Client: Which surface does this nanobody cover on its target, a DUF930 domain-containing protein from Hyphomicrobiales?

Target: MVKPSRMLSEKVLDDPRSQDARKELSALAPADQVAQLCGLEAMAQVGAWSKDLLPDRVVAYAMTDPKMVGNAFSADGAALHSKREWYQLKFKCELSPDHKKVAAFEFLVGEPIPKKDWVEHSLSDEDGSLD

Starting nanobody: QVQLVESGGGMVQPGGSLRLSCAASGFTLSYYSMSWVRRAPGKGPEWVSVIIPYYGLKSYADSVEGRFTISRDNAKNTLYLQMNSLKPEDTALYYCARDNFFDEDDFDYWGQGTQVTVSS

Modelled complex:
């Protein structure tokens, strides 16, 4: 597990140009807010860690259901999308008590998920051609 | 070599519409944060809109929200700005820019811009 010392998702969300993204996040149900916030941290951290990965999507529940224990959101069977590929992703996301910020984060990027398995996990093979 | 080329500007009457295009080459557009920035006569740059790679999230300046729509076509490696209900205040040189997201608030590549003029 890689354990960065610096959290990145707050910087993304605090950017004045992220006002609409913050509004969209705050409109989600609480469990979905946690999953999206932790997913944002995962993408930012993996992108900072790797020279080759440019993450643009995380599915925390792709292969197994994530768990929430106290303020810790753990996803042992997540998937991370980068450059038309899906990768296995495992992460632990420690949240502030109000669940609005990531206080600690660690992750492991695994092997590419074989394309034959994407449909089973509801993973798209599209690159977001129209957005 | 990274290039950004804007097009689609022109003269239009108030209430009209234009669609700007930004053709990207030398990199895959969908992997990066991309912004539209405009420069009105005698003024500094004003950020207009951004699309970031994380979930394809979009954001707009208050002055254009509800009237402008940022989008991209990844197959064509092209960024768009659909501008509806145009006002004289929207008259500016419009640039697309690649955002160097966590390192600085600065954009690392710019196009040469496309002129939009809204007048009666």

Consultant: It covers a hydrophobic patch on the target's helices, a neighbouring strand and several charged loops. Structures and binding effects here are predictions, and experiments might disagree. Numbering is sequential along each chain, with no antibody scheme.

Client: What do the CDR3 replacements D99I and F107Y do?

Consultant: Predicted affinity decreases sharply, and the pose becomes uncertain. Binder Asp99 forms a salt bridge with target Arg17, which binder Phe107 only grazes. Isoleucine cannot supply that charge, a likely cost.

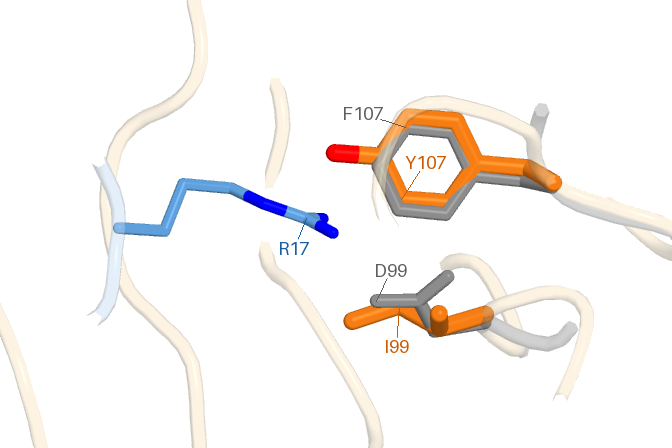
D99I and F107Y are overlaid on the earlier pose near target Arg17, with old side chains gray, new ones orange and target residues blue. Throughout, dashed lines are the polar contacts of just the one model drawn; only those that persist from model to model count as bonds in the text.

Client: And L29F and Y31R in CDR1, with Y55F in CDR2?

Consultant: This candidate is predicted to be very damaging. Binder Leu29 has no steady contact, but Tyr31 rests against target Leu54 and Lys83, and binder Tyr55 against target Gln36, Met43 and Arg57. Either tyrosine could matter; no reliable pose emerges to settle it.

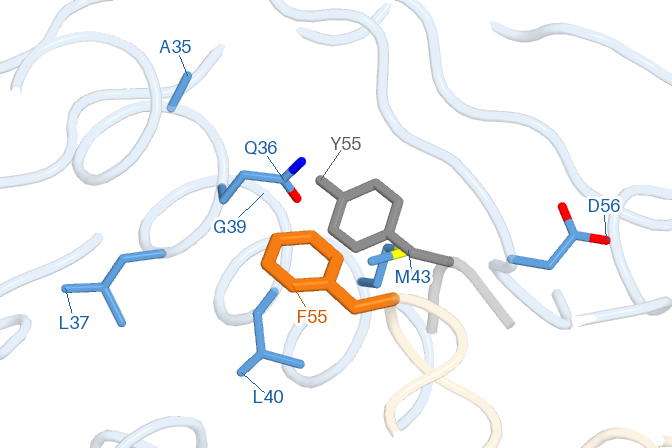
Y55F is shown with target Gln36, Met43 and Asp56.

Client: What if Y31R and Y55F come with F102Y?

Consultant: That underperforms badly in silico, again without a trustworthy pose. Besides removing both tyrosines, it adds a hydroxyl where binder Phe102 meets the target's nonpolar Val12 and Ala44.

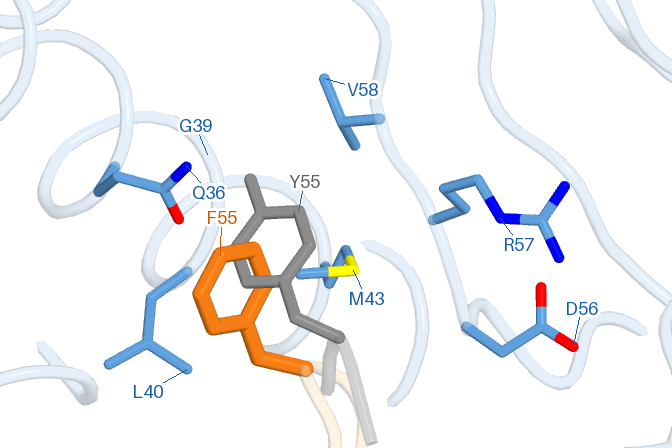
Y55F appears among target Gln36, Met43 and Arg57.

Client: How about Y55N alone?

Consultant: It is predicted to be harmful. The new placement is unclear, but small, polar asparagine probably cannot replace the ring's packing against target Met43 and Arg57.

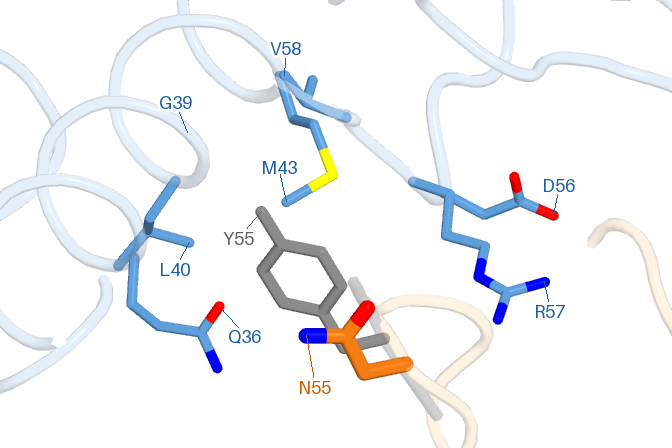
Y55N is drawn beside target Met43, Asp56 and Arg57.

Client: What about S35E, S59R and F102Q?

Consultant: Predicted affinity decreases steeply, with no dependable pose. Binder Ser35 skims target Arg17, while binder Ser59 hydrogen-bonds to that arginine's backbone and to target Asp20. Longer side chains may not fit despite complementary charges, and glutamine sacrifices a hydrophobic ring.

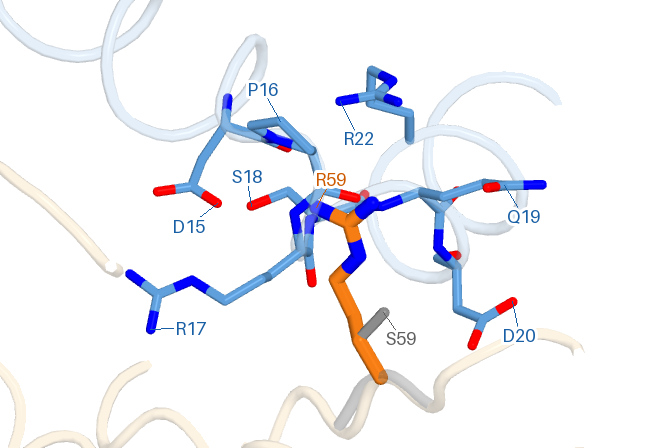
S59R is overlaid on the earlier pose near target Arg17 and Asp20.

Client: And P53R, Y54W and F102L?

Consultant: This candidate far outperforms the start in silico and becomes the baseline. Where proline hardly made contact, binder Arg53 lies against target Leu54 and Asp56 and hydrogen-bonds to the Pro55 backbone. Binder Trp54 still covers target Val12, Leu40 and Met43, adding Ala44 and its own bond to Pro55. Binder Leu102 keeps the backbone bond to target Lys11 and packs against it instead of Ala44. Broader packing plausibly helps, though no replacement is isolated.

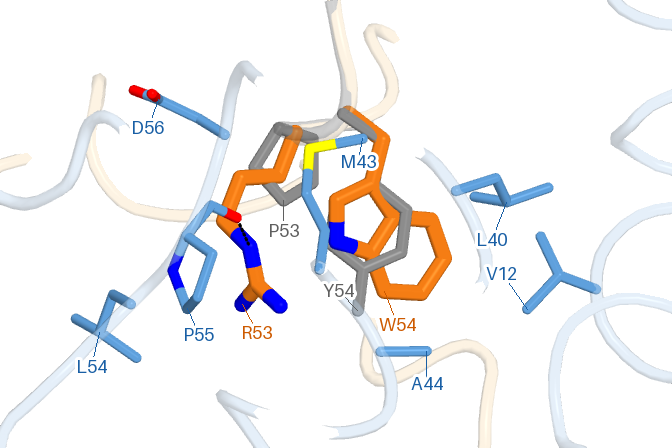
Y54W and P53R are shown with target Val12, Met43, Leu54 and Pro55.

Client: How do Y55W and D99Y fare on that baseline?

Consultant: They are predicted to be highly damaging. The salt bridge to target Arg17 becomes impossible, and tryptophan may crowd the tyrosine's site beside target Met43, though the pose is unresolved.

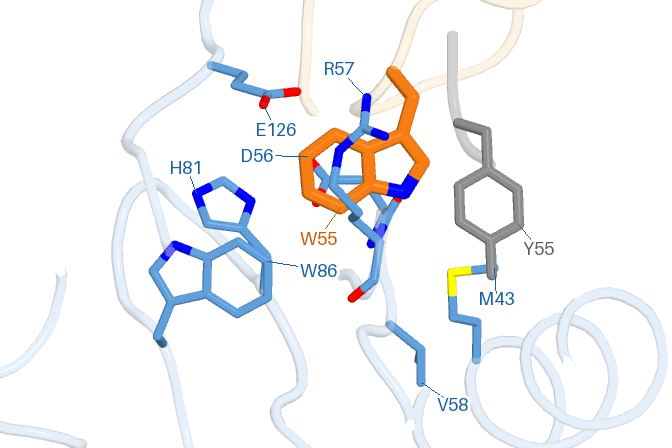
Y55W is overlaid on the earlier pose near target Met43 and Arg57.

Client: What does I52L do in CDR2?

Consultant: Predicted affinity increases, so it joins the baseline. Isoleucine brushes target Arg17 and Ser18; leucine brushes Ser18 and Ala21. Its different branching may let neighbours settle: binder Ser59 gains a bond to target Ala21's backbone and binder Phe101 reaches target Val12, although binder Trp54 loses its hydrogen bond.

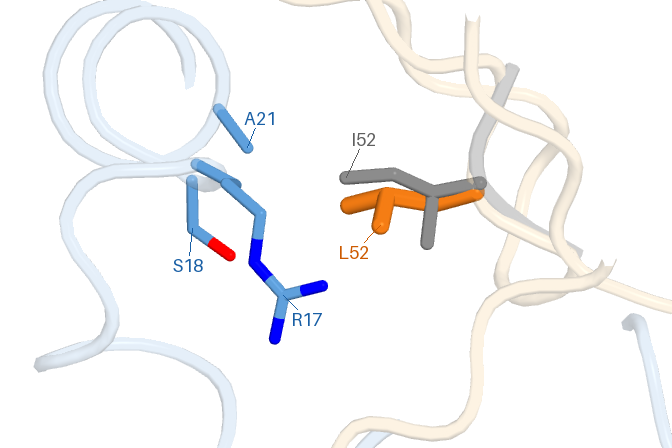
I52L appears with target Arg17, Ser18 and Ala21.

Client: And D106P with F107Y?

Consultant: The pair is predicted to be advantageous and is carried forward. Proline gives up binder Asp106's salt bridge to target Arg17, but removes a negative charge near target Asp15. Binder Tyr107 hydrogen-bonds to target Arg17, which phenylalanine only grazed. Either could help, suggesting that D99I was the earlier liability.

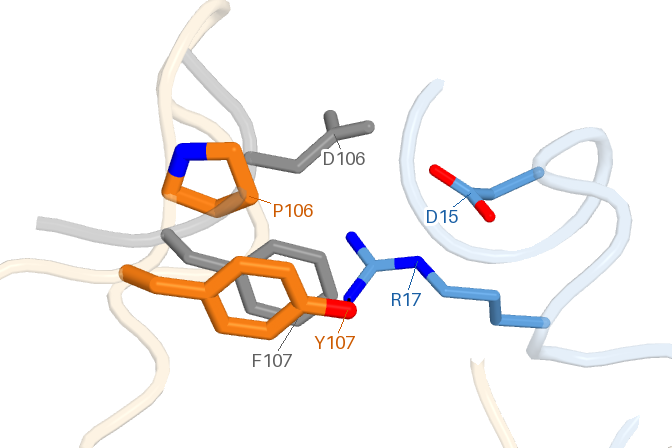
D106P and F107Y are drawn beside target Asp15 and Arg17.

Client: What about F101I?

Consultant: It underperforms the baseline in silico. Isoleucine still meets target Asp15 and Arg17 but loses Val12, so the ring's reach seems useful.

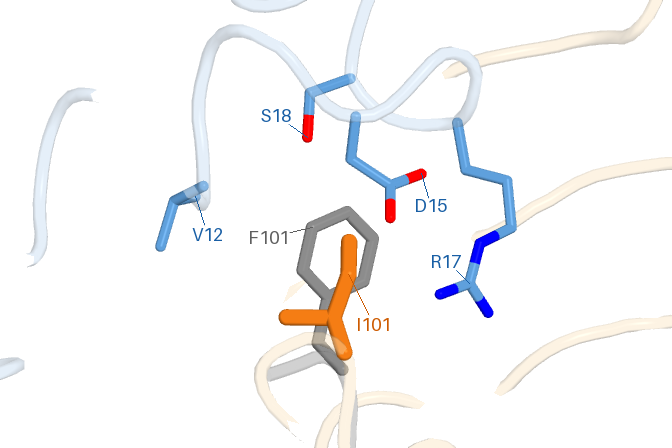
F101I is shown with target Val12, Asp15 and Arg17.

Client: And Y31R, R53Q and L102G?

Consultant: Predicted affinity decreases greatly. Binder Arg31 keeps the tyrosine's partners, but Gln53 retains only the bond to target Pro55. Binder Gly102 loses the packing against target Lys11 and Val12, along with the backbone bond. Reduced packing is a likely cause.

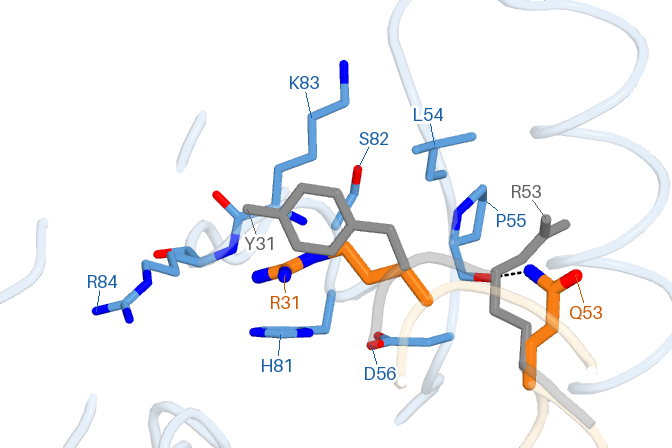
Y31R and R53Q appear with target Leu54, Pro55 and Lys83.

Client: How do W54Y, Y55F and L102F compare?

Consultant: Together they are predicted to be harmful. Binder Tyr54 adds target Ala44, and binder Phe102 adds target Leu8 but loses its backbone bond to Lys11. Binder Phe55 loses target Arg57, and binder Phe101 loses target Val12. The losses apparently outweigh the gains.

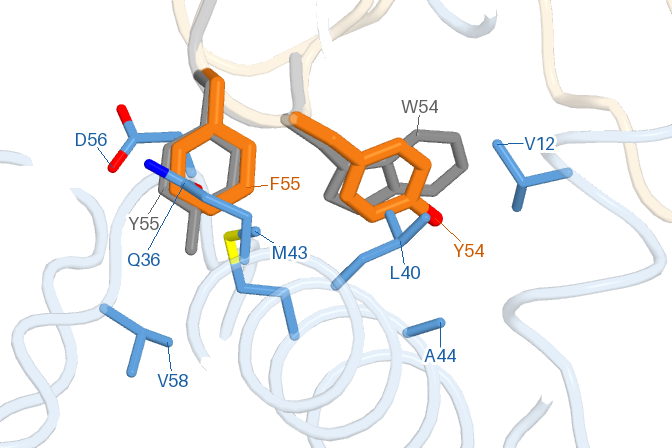
Y55F and W54Y are shown with target Val12, Gln36 and Met43.

Client: What about Y55F with S59Q?

Consultant: This candidate underperforms heavily in silico. Binder Phe55 lacks the tyrosine's backbone bond to target Asp56. Binder Gln59 makes its own bonds to target Gln19 and Asp20, but the binder's framework loses bonds to target Gln19 and Asp131. The longer side chain may shift the nanobody.

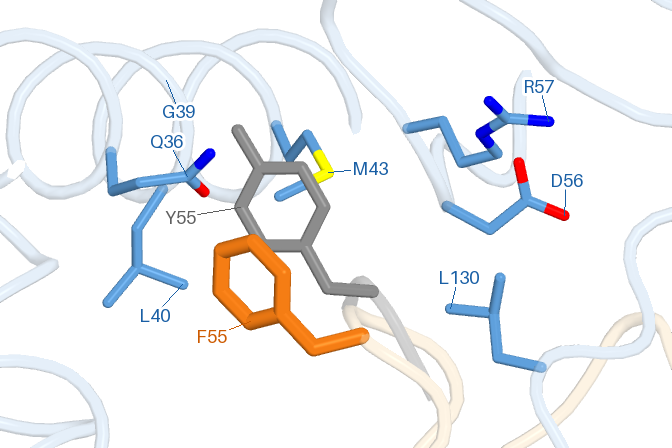
Y55F is drawn among target Leu40, Met43 and Asp56.

Client: And W54F, Y55F and F101Y?

Consultant: Predicted affinity decreases. Both phenylalanines keep their predecessors' contacts, and binder Tyr101 adds hydrogen bonds to target Arg17 and Ser18. Apart from binder Ser59 losing its bond to target Ala21, the contacts offer little explanation.

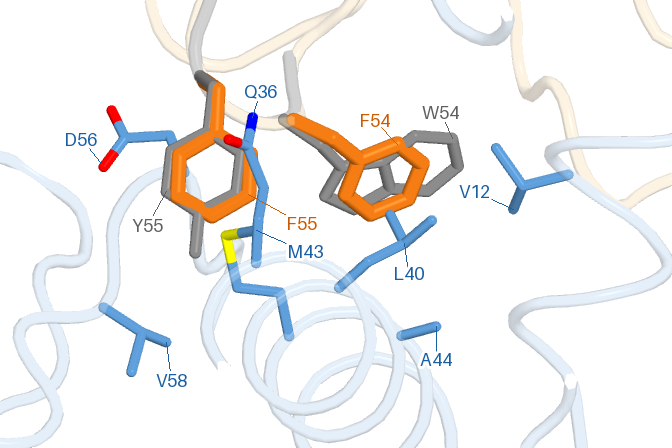
Y55F and W54F appear beside target Val12, Leu40 and Met43.

Client: What happens with Y32V, D99E and P106Y?

Consultant: They are predicted to be very harmful. Valine loses binder Tyr32's contact with target Leu54. Binder Glu99 keeps the salt bridge to target Arg17, and binder Tyr106 leans on that arginine. The lost packing may matter, but hardly explains so large a drop.

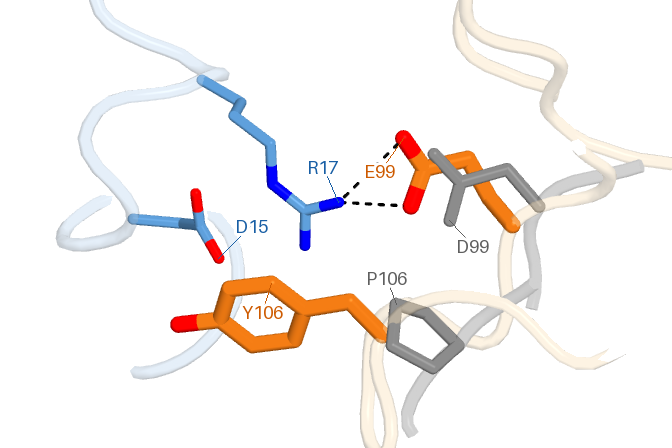
D99E and P106Y are shown with target Asp15 and Arg17.

Client: And Y31F, L57R and F101E?

Consultant: Predicted affinity decreases sharply, leaving the pose in doubt. Binder Tyr31 loses its hydroxyl, and charges replace two hydrophobic contacts: binder Leu57 on target Ala21, and binder Phe101 on target Val12. Glutamate might also repel target Asp15.

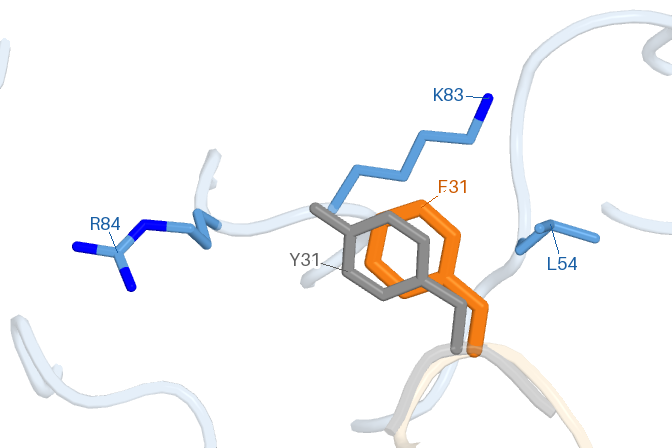
Y31F is overlaid on the earlier pose near target Leu54 and Lys83.

Client: How about Y31D with F101Y?

Consultant: The pair underperforms in silico. Binder Asp31 loses target Lys83 and sits near target Asp56, where repulsion is plausible. Binder Tyr101 again adds hydrogen bonds while Ser59 loses one, so either replacement could be responsible.

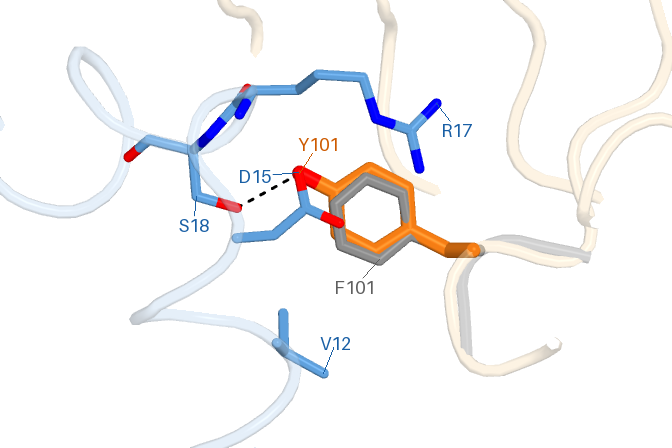
F101Y is drawn with target Val12, Arg17 and Ser18.

Client: And S59H, D99Y and Y107D?

Consultant: These are predicted to be severely damaging. Histidine touches target Asp20 but loses serine's bonds to the target backbone. Target Arg17 loses both its salt bridge and its bond to binder Tyr107, and packing by binder Tyr99 seems a poor substitute.

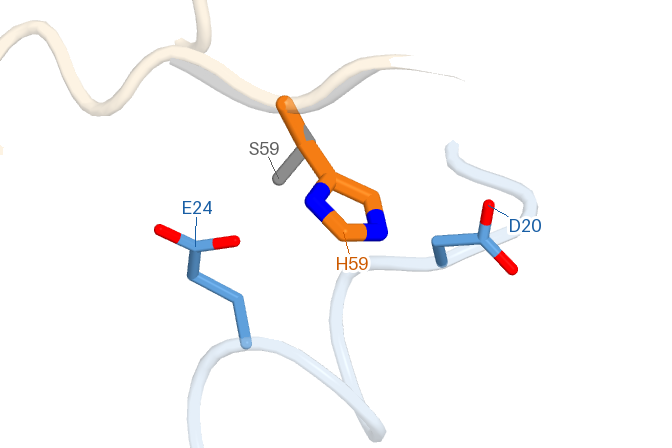
S59H is shown near target Asp20 and Glu24, with the old binder overlaid on the new pose.

Client: Which design comes out best?

Consultant: The one carrying I52L, P53R, Y54W, F102L, D106P and F107Y. It far outperforms the start in silico, with a confidently modelled interface.

Its sequence: QVQLVESGGGMVQPGGSLRLSCAASGFTLSYYSMSWVRRAPGKGPEWVSVILRWYGLKSYADSVEGRFTISRDNAKNTLYLQMNSLKPEDTALYYCARDNFLDEDPYDYWGQGTQVTVSS

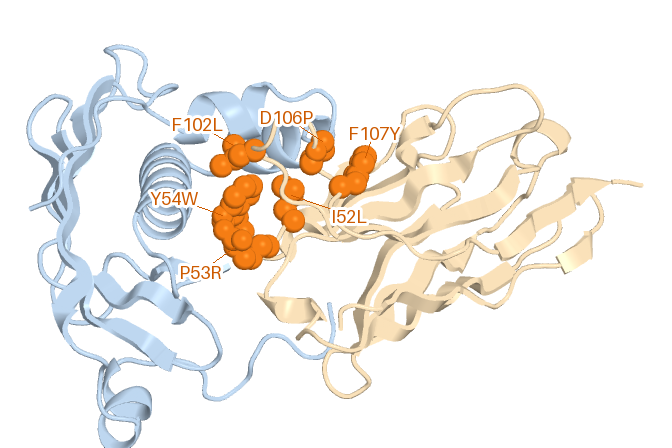
The whole complex shows the target in pale blue and the binder in pale orange, with changed side chains as orange spheres.

Client: So what does this target want from a binder?

Consultant: The predictions favor broad hydrophobic cover of target Val12, Leu40 and Met43, supplied by binder Trp54, Tyr55, Phe101 and Leu102. Around target Leu54, they favor large side chains: binder Tyr31, Tyr32 and Arg53. Target Arg17 is best served by an acid at binder position 99 and a hydrogen-bonding tyrosine at 107. Nearby, the preferred binder has a small serine at 59 bonding to the target backbone, leucine at 52 and uncharged proline at 106.

The predictions discourage removing the rings at binder positions 55 and 101, enlarging 59, dropping the charge at 99, or placing acids beside target Asp15 and Asp56. Only positions 52, 55 and 101 are changed alone, so the other preferences are inferred from combined replacements.